# Designing a minibinder against a Vibrionaceae integron gene cassette protein

The target was an integron gene cassette protein from Vibrionaceae.

Target sequence: MNFDVERFKRSCVYQVAIDIETNTVEIGFSWYPDKTESLILIGLLSMSYQPDFTDEPPWMCLDFSVEFIHSMDELEQSEVLWEKGANALKDLSFPIYRFHAGSADFVFSAVCQEIEVSCIS

Starting binder, 79 residues: SRAVPLTENVVFVPSNPDARAELLEETEDEDVFRLYVPPGSGSILAINPRRRAGRFEVDLQLLDERDGTAIWRLRIRRL

Backbone model:
């Protein structure tokens, strides 16, 4: 899947909804004057999230990237899943995704197995 | 469903009554939990950006999955 990175760098994030019973994150994006779009991160393996503590959403999204991870060797230690000292997920099918969206004050990153686009929020 | 407050800014809201959170570590800088998340119809980590409690980071890592129960490491770090 290819994303138009420059389009997302002109957006705001109005929602980060984390559902750990379904291992999903829904990230709501908006564009002036009235367009919205969600990205659904599926098969979440890890995430790191710093909400903007100074303001309520929507937050400007100035940085945006989606990268492929082709093997366990490309994962950082903070992205690797731990099972009491075990260091690898046995059944992952590569490539998987490294996702990032943020600005100076808001940061969200994740590793997940699939990303879907939803135009119905 | 039942709200399980973890910190002042983060609440675990499972739909499955068997879901639980176990506090593993509490320091000045962070709280670390182990979440046991059996199957359900949707369970959120509610993060309240309207409370101005300072900067913080929420990290999740999937540790294991056994018999449909996902086990997560949740770290809430004060920045």
């Amino acid at each position: 899947m290819n994303f138009d990175v420059e389009r997302f760098k002109r957006s705001c994030v109005y929602q980060v909804a984390i559902d750990i019973e379904t291992n999903t994150v829904e990230i709501g994006f908006s564009w002036y004057p009235d367009k919205t779009e969600s990205l659904i991160l599926i098969g979440l393996l890890s995430m790191s999230y710093q909400p903007d503590f100074t303001d309520e959403p929507p937050w400007m999204c100035l940085d945006f990237s989606v990268e492929f991870i082709h093997s366990m060797d490309e994962l950082e230690q903070s992205e690797v899943l731990w099972e009491k000292g075990a260091n690898a997920l046995k059944d992952l099918s590569f490539p998987i995704y490294r996702f990032h969206a943020g600005s100076a004050d808001f940061v969200f990153s994740a590793v997940c197995q699939e990303i879907e686009v939803s135009c119905i929020s | 469903s039942r709200a399980v407050p973890l910190t002042e800014n983060v609440v675990f809201v499972p739909s499955n009554p068997d879901a639980r959170a176990e506090l593993l570590e509490e320091t000045e800088d962070e709280d670390v939990f182990r979440l046991y998340v059996p199957p359900g119809s949707g369970s959120i980590l509610a993060i309240n950006p309207r409370r101005r409690a300072g900067r913080f980071e929420v990290d999740l890592q999937l540790l294991d999955e056994r018999d449909g129960t996902a086990i997560w490491r949740l770290r809430i770090r004060r920045l």

The site on the target comprised a strand from Leu45 to Gln50, nearby Pro51 and Phe53, a strand and loop from Ile18 to Asn23, and a helix and loop between Gln77 and Ala88. All structures and binding effects here, however plausible, were computed rather than measured. Each variant was compared with its parent, the best design up to that point.

## 1. Positions 15, 57 and 63

Upon changing serine 15 to alanine, glutamate 57 to proline and leucine 63 to lysine, the complex was predicted to form far less readily. In the parent, Ser15 hydrogen-bonded to target Glu21, Glu57 hydrogen-bonded to target Ser48 and Gln50, and Leu63 only grazed the target. The variant could not be placed reliably. Proline may have distorted the binder's pairing strand, though its effect was not isolated. The parent was kept.

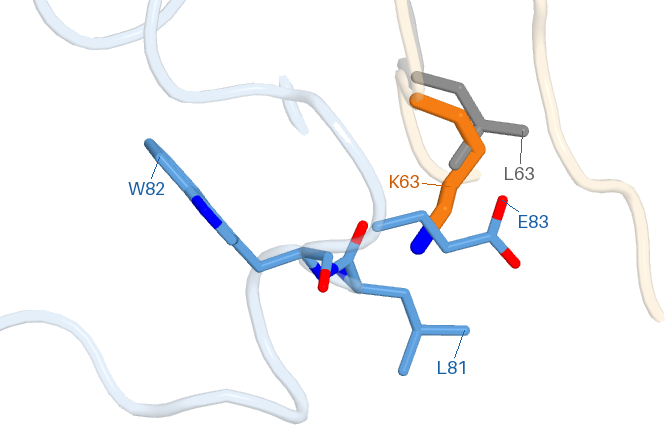
Leucine 63 to lysine, with the old side chain gray, the new one orange, and target Leu81, Trp82 and Glu83 blue. These views use one predicted model apiece and draw its polar contacts as dashes; the discussion ignores those that don't recur across predictions.

## 2. Positions 12, 50 and 59

Carrying phenylalanine 12 to glutamate, arginine 50 to serine and aspartate 59 to leucine, the design was predicted to be a far weaker binder than its parent. Glu12 lost the hydrophobic contact that phenylalanine had made with target Ile20, and Leu59 rested against target Ser48 without aspartate's hydrogen bond. Position 50 made no lasting contact either way. The binder's loops also lost hydrogen bonds to target Ile20 and Glu21, suggesting that this end had loosened. The changes were dropped.

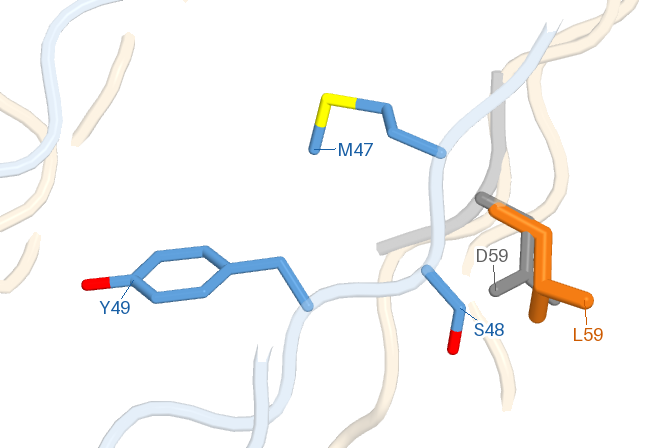
Aspartate 59 to leucine, beside target Met47, Ser48 and Tyr49.

## 3. Positions 43, 50 and 57

The modeled complex suggested that serine 43 to valine, arginine 50 to alanine and glutamate 57 to alanine together tightened binding. Val43 kept the backbone bond to target Ile20 and added nonpolar packing against it, but lost serine's bonds to target Asp19 and Glu21. Ala57 still touched target Gln50 without glutamate's hydrogen bonds, and Ala50 had no stable contact. No single change could be credited, and all three passed into the new parent.

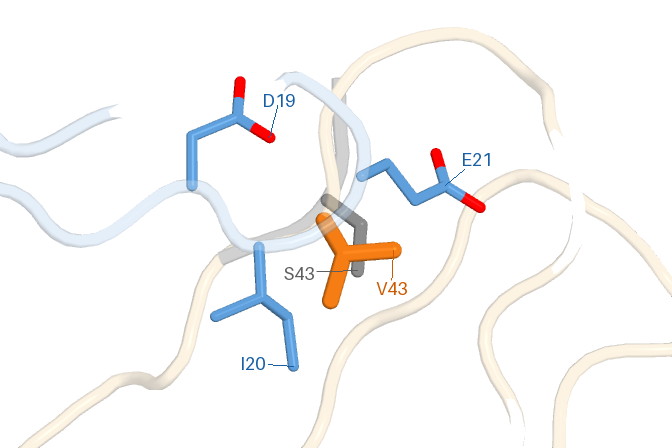
Serine 43 to valine, beside target Asp19, Ile20 and Glu21.

## 4. Positions 58, 61 and 64

This variant combined valine 58 to isoleucine, glutamine 61 to valine and aspartate 64 to glutamate. Its predicted affinity fell sharply, and no dependable bound arrangement emerged. In the parent, Val58 paired with the backbone of target Tyr49, while Gln61 and Asp64 hydrogen-bonded to the backbones of target Ser78 and Asn87. Valine's side chain cannot replace glutamine's bond, which may have contributed. The parent stayed.

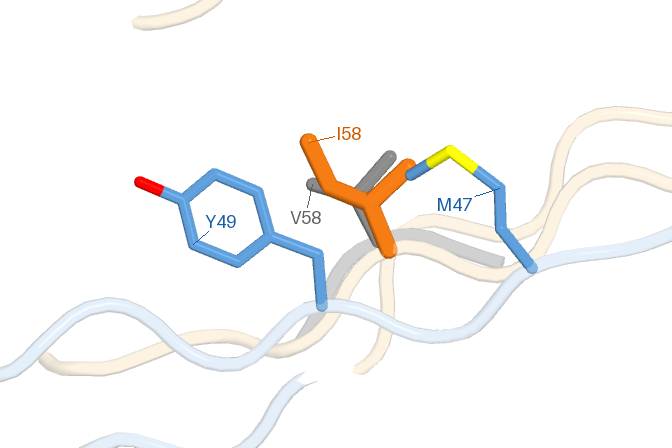
Valine 58 to isoleucine, overlaid on the parent's pose near target Met47 and Tyr49.

## 5. Positions 61, 62 and 64

Upon changing glutamine 61 to glutamate, leucine 62 to proline and aspartate 64 to glutamate, the complex was expected to form much less readily. The parent's Leu62 paired with the backbone of target Leu45 and packed against that residue and Ala88. Proline lacks the amide hydrogen used in strand pairing, and charged glutamate cannot donate glutamine's bond to target Ser78. Both explanations were tentative because the variant's placement was uncertain. It was set aside.

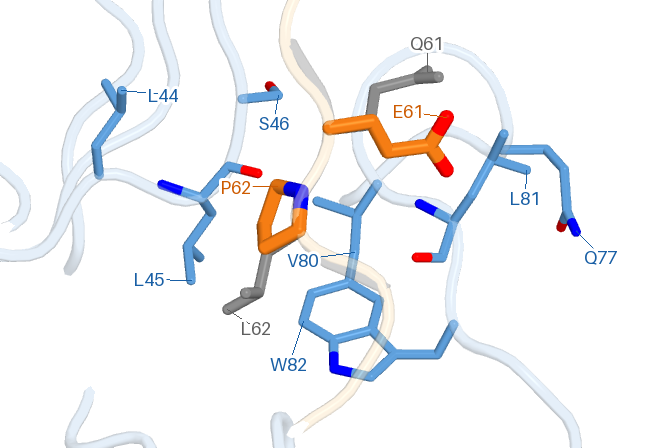
Leucine 62 to proline and glutamine 61 to glutamate, overlaid on the parent's pose near target Leu45, Gln77 and Leu81.

## 6. Position 47

Carrying isoleucine 47 to valine alone, the design was predicted to bind more strongly than its parent. Ile47 had leaned on target Tyr49, whereas valine, one carbon smaller, made no persistent target contact in this model. The contacts did not explain the gain. Val47 was carried forward.

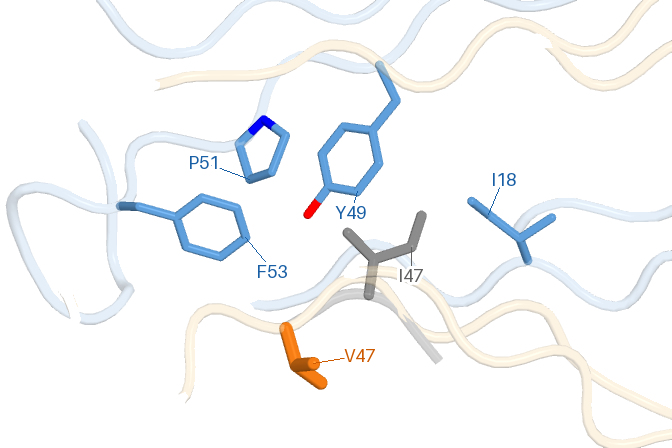
Isoleucine 47 to valine, near target Ile18, Tyr49, Pro51 and Phe53.

## 7. Positions 43 and 70

Modeling suggested that valine 43 to serine with alanine 70 to proline tightened binding. In this parent, Val43 only brushed target Ile18 and Asp19. The restored serine made backbone hydrogen bonds with target Asp19, Ile20 and Glu21, and its hydroxyl also bonded to Glu21. Pro70 settled against target Glu21 and Asn23, where alanine had made no regular contact. Either change could have helped secure this target loop, although binder Ser41 lost its bond to it. Both were kept.

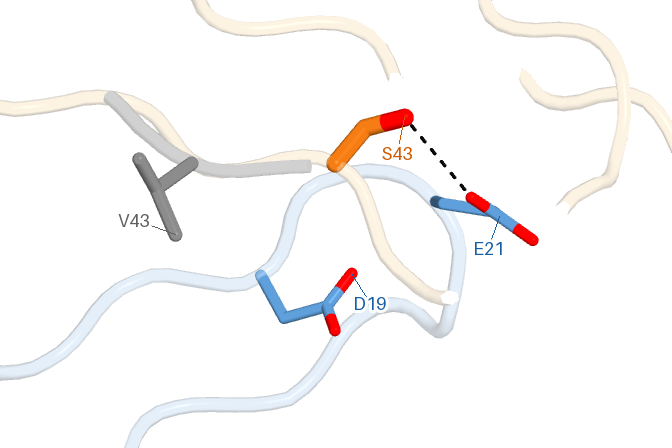
Valine 43 to serine beside target Asp19 and Glu21, with the parent overlaid on the new pose.

## 8. Position 43

The only change here was serine 43 to glutamate. Predicted affinity dropped far below the parent's. The binder adopted a different pose, with Glu43 meeting target Ser48 and Gln50 instead of the loop that serine had held. Repulsion from target Asp19 and Glu21, along with added bulk, was a likely cause. Serine was retained.

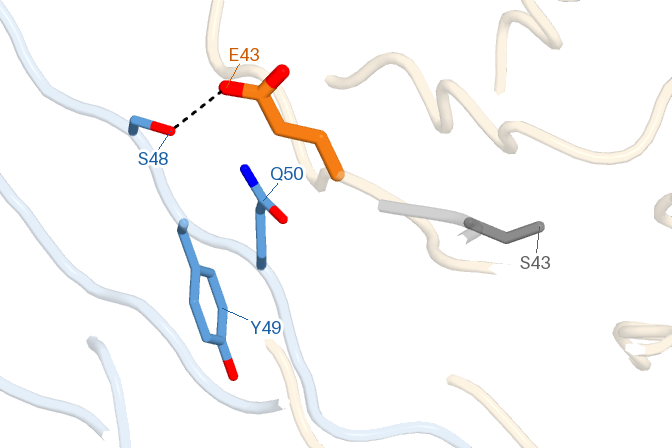
Serine 43 to glutamate near target Ser48, Tyr49 and Gln50, with the parent overlaid on the new pose.

## 9. Positions 59, 60 and 62

Upon changing aspartate 59 to leucine, leucine 60 to histidine and leucine 62 to glycine, the complex was computed to form far less readily. The parent's Asp59 bonded to target Ser48, its Leu60 lay against target Ile20 and Met47, and its Leu62 against target Leu45 and Trp82. The variant found no convincing pose and was dropped. Polar histidine and flexible glycine plausibly undermined the strand's hydrophobic packing.

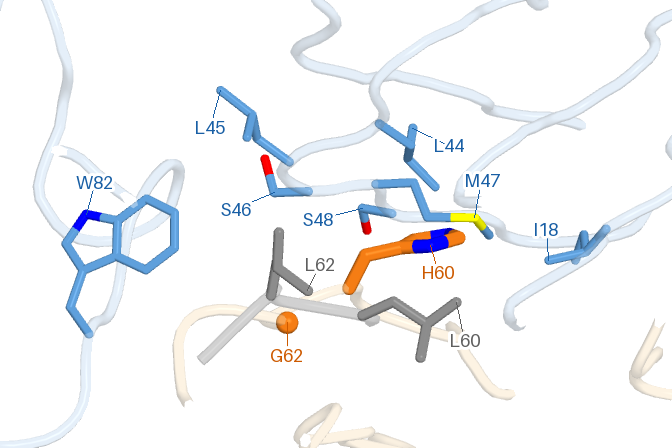
Leucine 60 to histidine and leucine 62 to glycine, overlaid on the parent's pose near target Leu45, Met47 and Trp82.

## 10. Positions 12, 60 and 61

With phenylalanine 12 to serine, leucine 60 to proline and glutamine 61 to alanine, the design was expected to be a much weaker binder. Its position on the target was unresolved. The changes removed side chains that had covered target Ile20, Met47 and Leu81, and proline probably interrupted backbone pairing with Met47. None was kept.

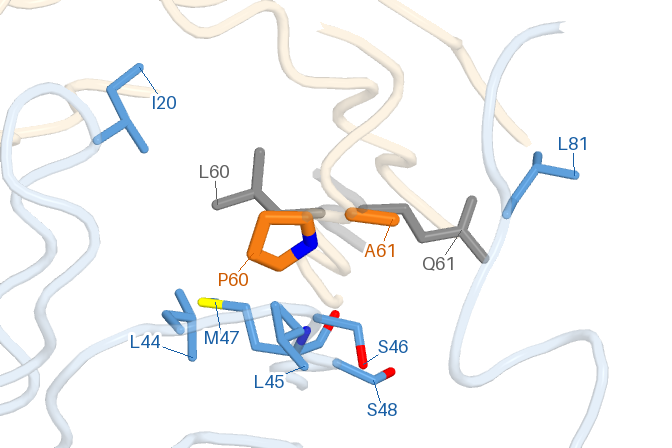
Leucine 60 to proline and glutamine 61 to alanine, overlaid on the parent's pose near target Ile20, Met47 and Leu81.

## 11. Positions 43, 62 and 64

The model suggested that serine 43 to lysine, leucine 62 to methionine and aspartate 64 to phenylalanine loosened binding. Phe64 removed a negative charge near target Glu83 and reached a hydrophobic patch including target Leu45, Trp82 and Leu89. Met62 preserved strand pairing. However, Lys43 lost serine's hydrogen bonds, and binder Arg34 lost its salt bridge to target Glu83. The losses apparently outweighed the new packing, and the parent stayed.

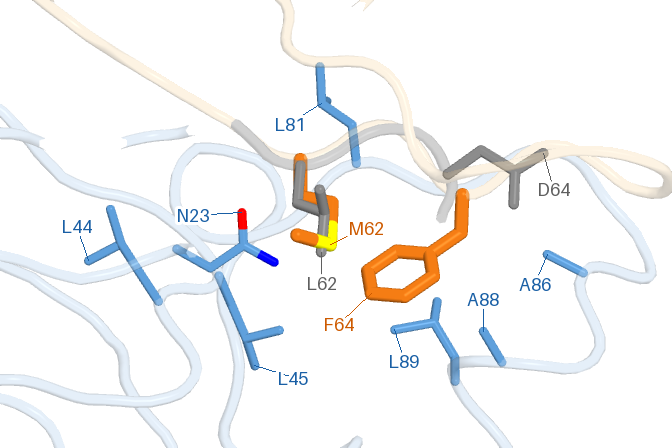
Aspartate 64 to phenylalanine and leucine 62 to methionine, near target Leu45, Leu81, Ala88 and Leu89.

## 12. Positions 44 and 55

This variant paired isoleucine 44 to valine with arginine 55 to tyrosine. Predicted affinity was about the same as the parent's. Position 44 still only skimmed target Ile18, and tyrosine lay against target Phe53 as arginine had, suggesting that either flat group suited the aromatic ring. The parent was retained.

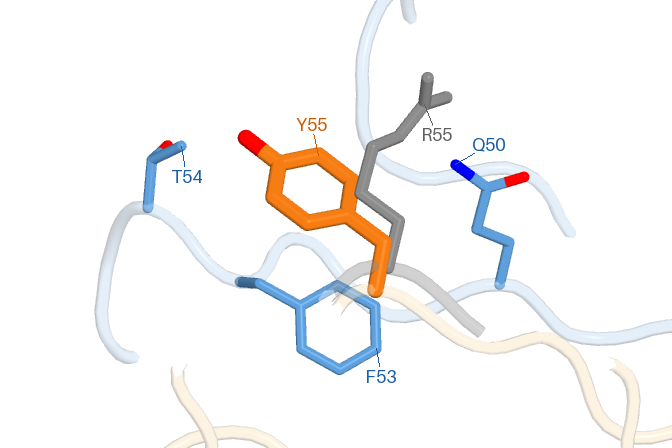
Arginine 55 to tyrosine, near target Gln50, Phe53 and Thr54.

## 13. Positions 47, 58 and 63

Upon changing valine 47 to isoleucine, valine 58 to isoleucine and leucine 63 to isoleucine, the complex was predicted to form much less readily. Positions 47 and 58 contacted target Tyr49 in both designs, and Ile63 exchanged packing on target Glu83 for a backbone bond. Binder Leu60 lost contact with target Ile20. These modest shifts did not explain so large a loss, although reversing the favorable change of variant 6 probably contributed. The changes were discarded.

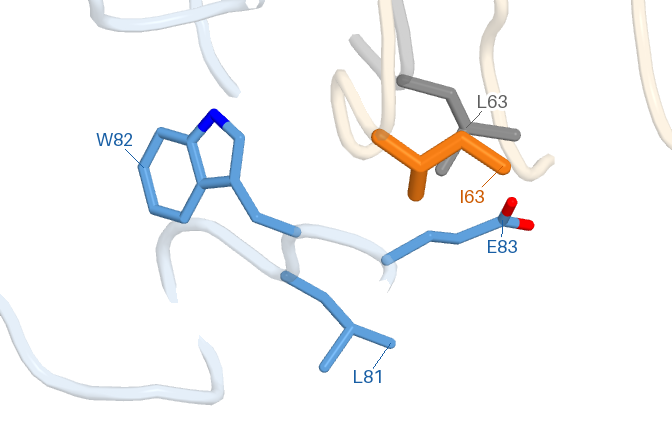
Leucine 63 to isoleucine, beside target Leu81, Trp82 and Glu83.

## 14. Position 59

Carrying only aspartate 59 to valine, the design was computed to be a weaker binder. Valine touched target Ser48 but could not accept a hydrogen bond from its hydroxyl as aspartate could. This suggested a preference for a polar partner, consistent with the leucine changes in variants 2 and 9. Asp59 stayed.

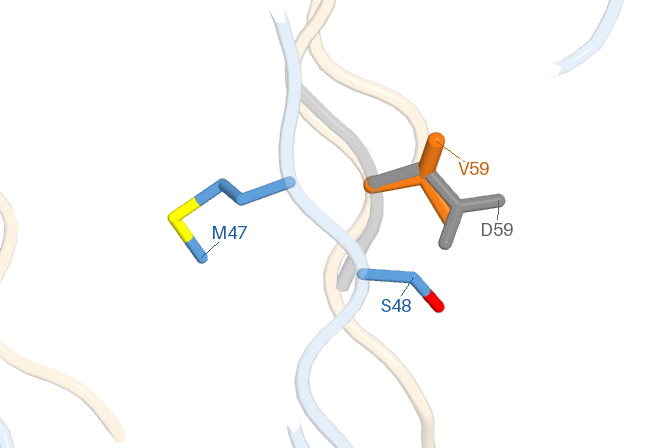
Aspartate 59 to valine, beside target Met47 and Ser48.

## 15. Positions 41, 43 and 79

The modeled complex indicated that serine 41 to arginine, serine 43 to tyrosine and leucine 79 to arginine greatly loosened binding. Arg41 gained a backbone bond to target Glu21, but Tyr43 traded serine's hydrogen bonds for packing on target Ile18, perhaps because its ring was too large to sit against the loop. Arg79 lost leucine's contact with target Gln50. The parent was kept.

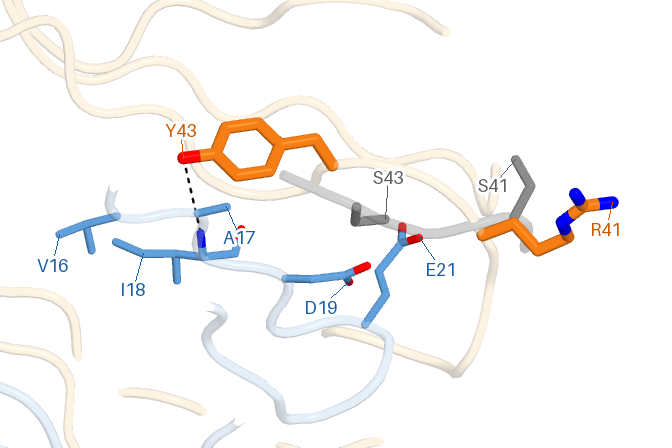
Serine 43 to tyrosine and serine 41 to arginine, near target Ile18, Asp19 and Glu21.

## 16. Positions 15, 43 and 58

Here the changes were serine 15 to arginine, serine 43 to arginine and valine 58 to isoleucine. Predicted affinity was lower than the parent's. Despite their complementary charge, neither arginine kept serine's hydrogen bond to target Glu21. Ile58 added packing on target Met47 and Tyr49, but binder Leu45 lost its backbone pairing with target Ile18. Fit seemed to matter more than charge at this loop, and the variant was dropped.

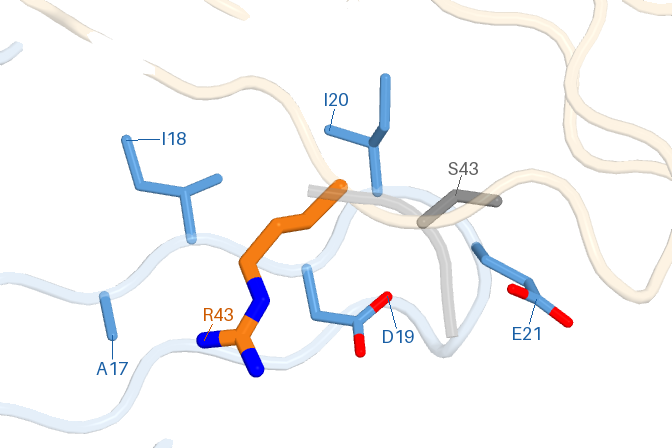
Serine 43 to arginine, near target Ala17 through Glu21.

## The best design and what the target wanted

Variant 7 was the best overall, with far better predicted binding than the start and a confidently modeled interface. It carried isoleucine 47 to valine, arginine 50 to alanine, glutamate 57 to alanine and alanine 70 to proline.

Final sequence: SRAVPLTENVVFVPSNPDARAELLEETEDEDVFRLYVPPGSGSILAVNPARRAGRFAVDLQLLDERDGTPIWRLRIRRL

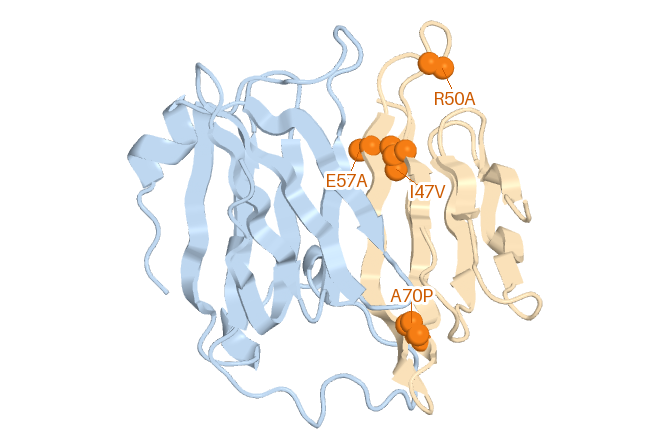
The final complex, with the target pale blue, the binder pale orange and side chains differing from the start as orange spheres.

The predictions favored an intact binder strand in which Val58, Leu60 and Leu62 paired with target Tyr49, Met47 and Leu45. The leucines supplied hydrophobic packing, while polar Asp59 and Gln61 bonded to target Ser48 and Ser78. Binder Phe12, Val37 and Trp72 gave target Ile20 nonpolar cover, and Ser15, Ser43 and Pro70 held target Glu21. At binder position 47, valine was preferred to isoleucine, the only gain traced to a single change. Position 55 appeared to accept arginine or tyrosine.

The predictions disfavored large side chains at binder position 43, whatever their charge, and hydrophobic ones at 59. Variants with proline at 57, 60 or 62, isoleucine at 58, or a polar residue at 12 also had weaker predicted binding, so these looked best avoided, although each was tried only alongside other changes.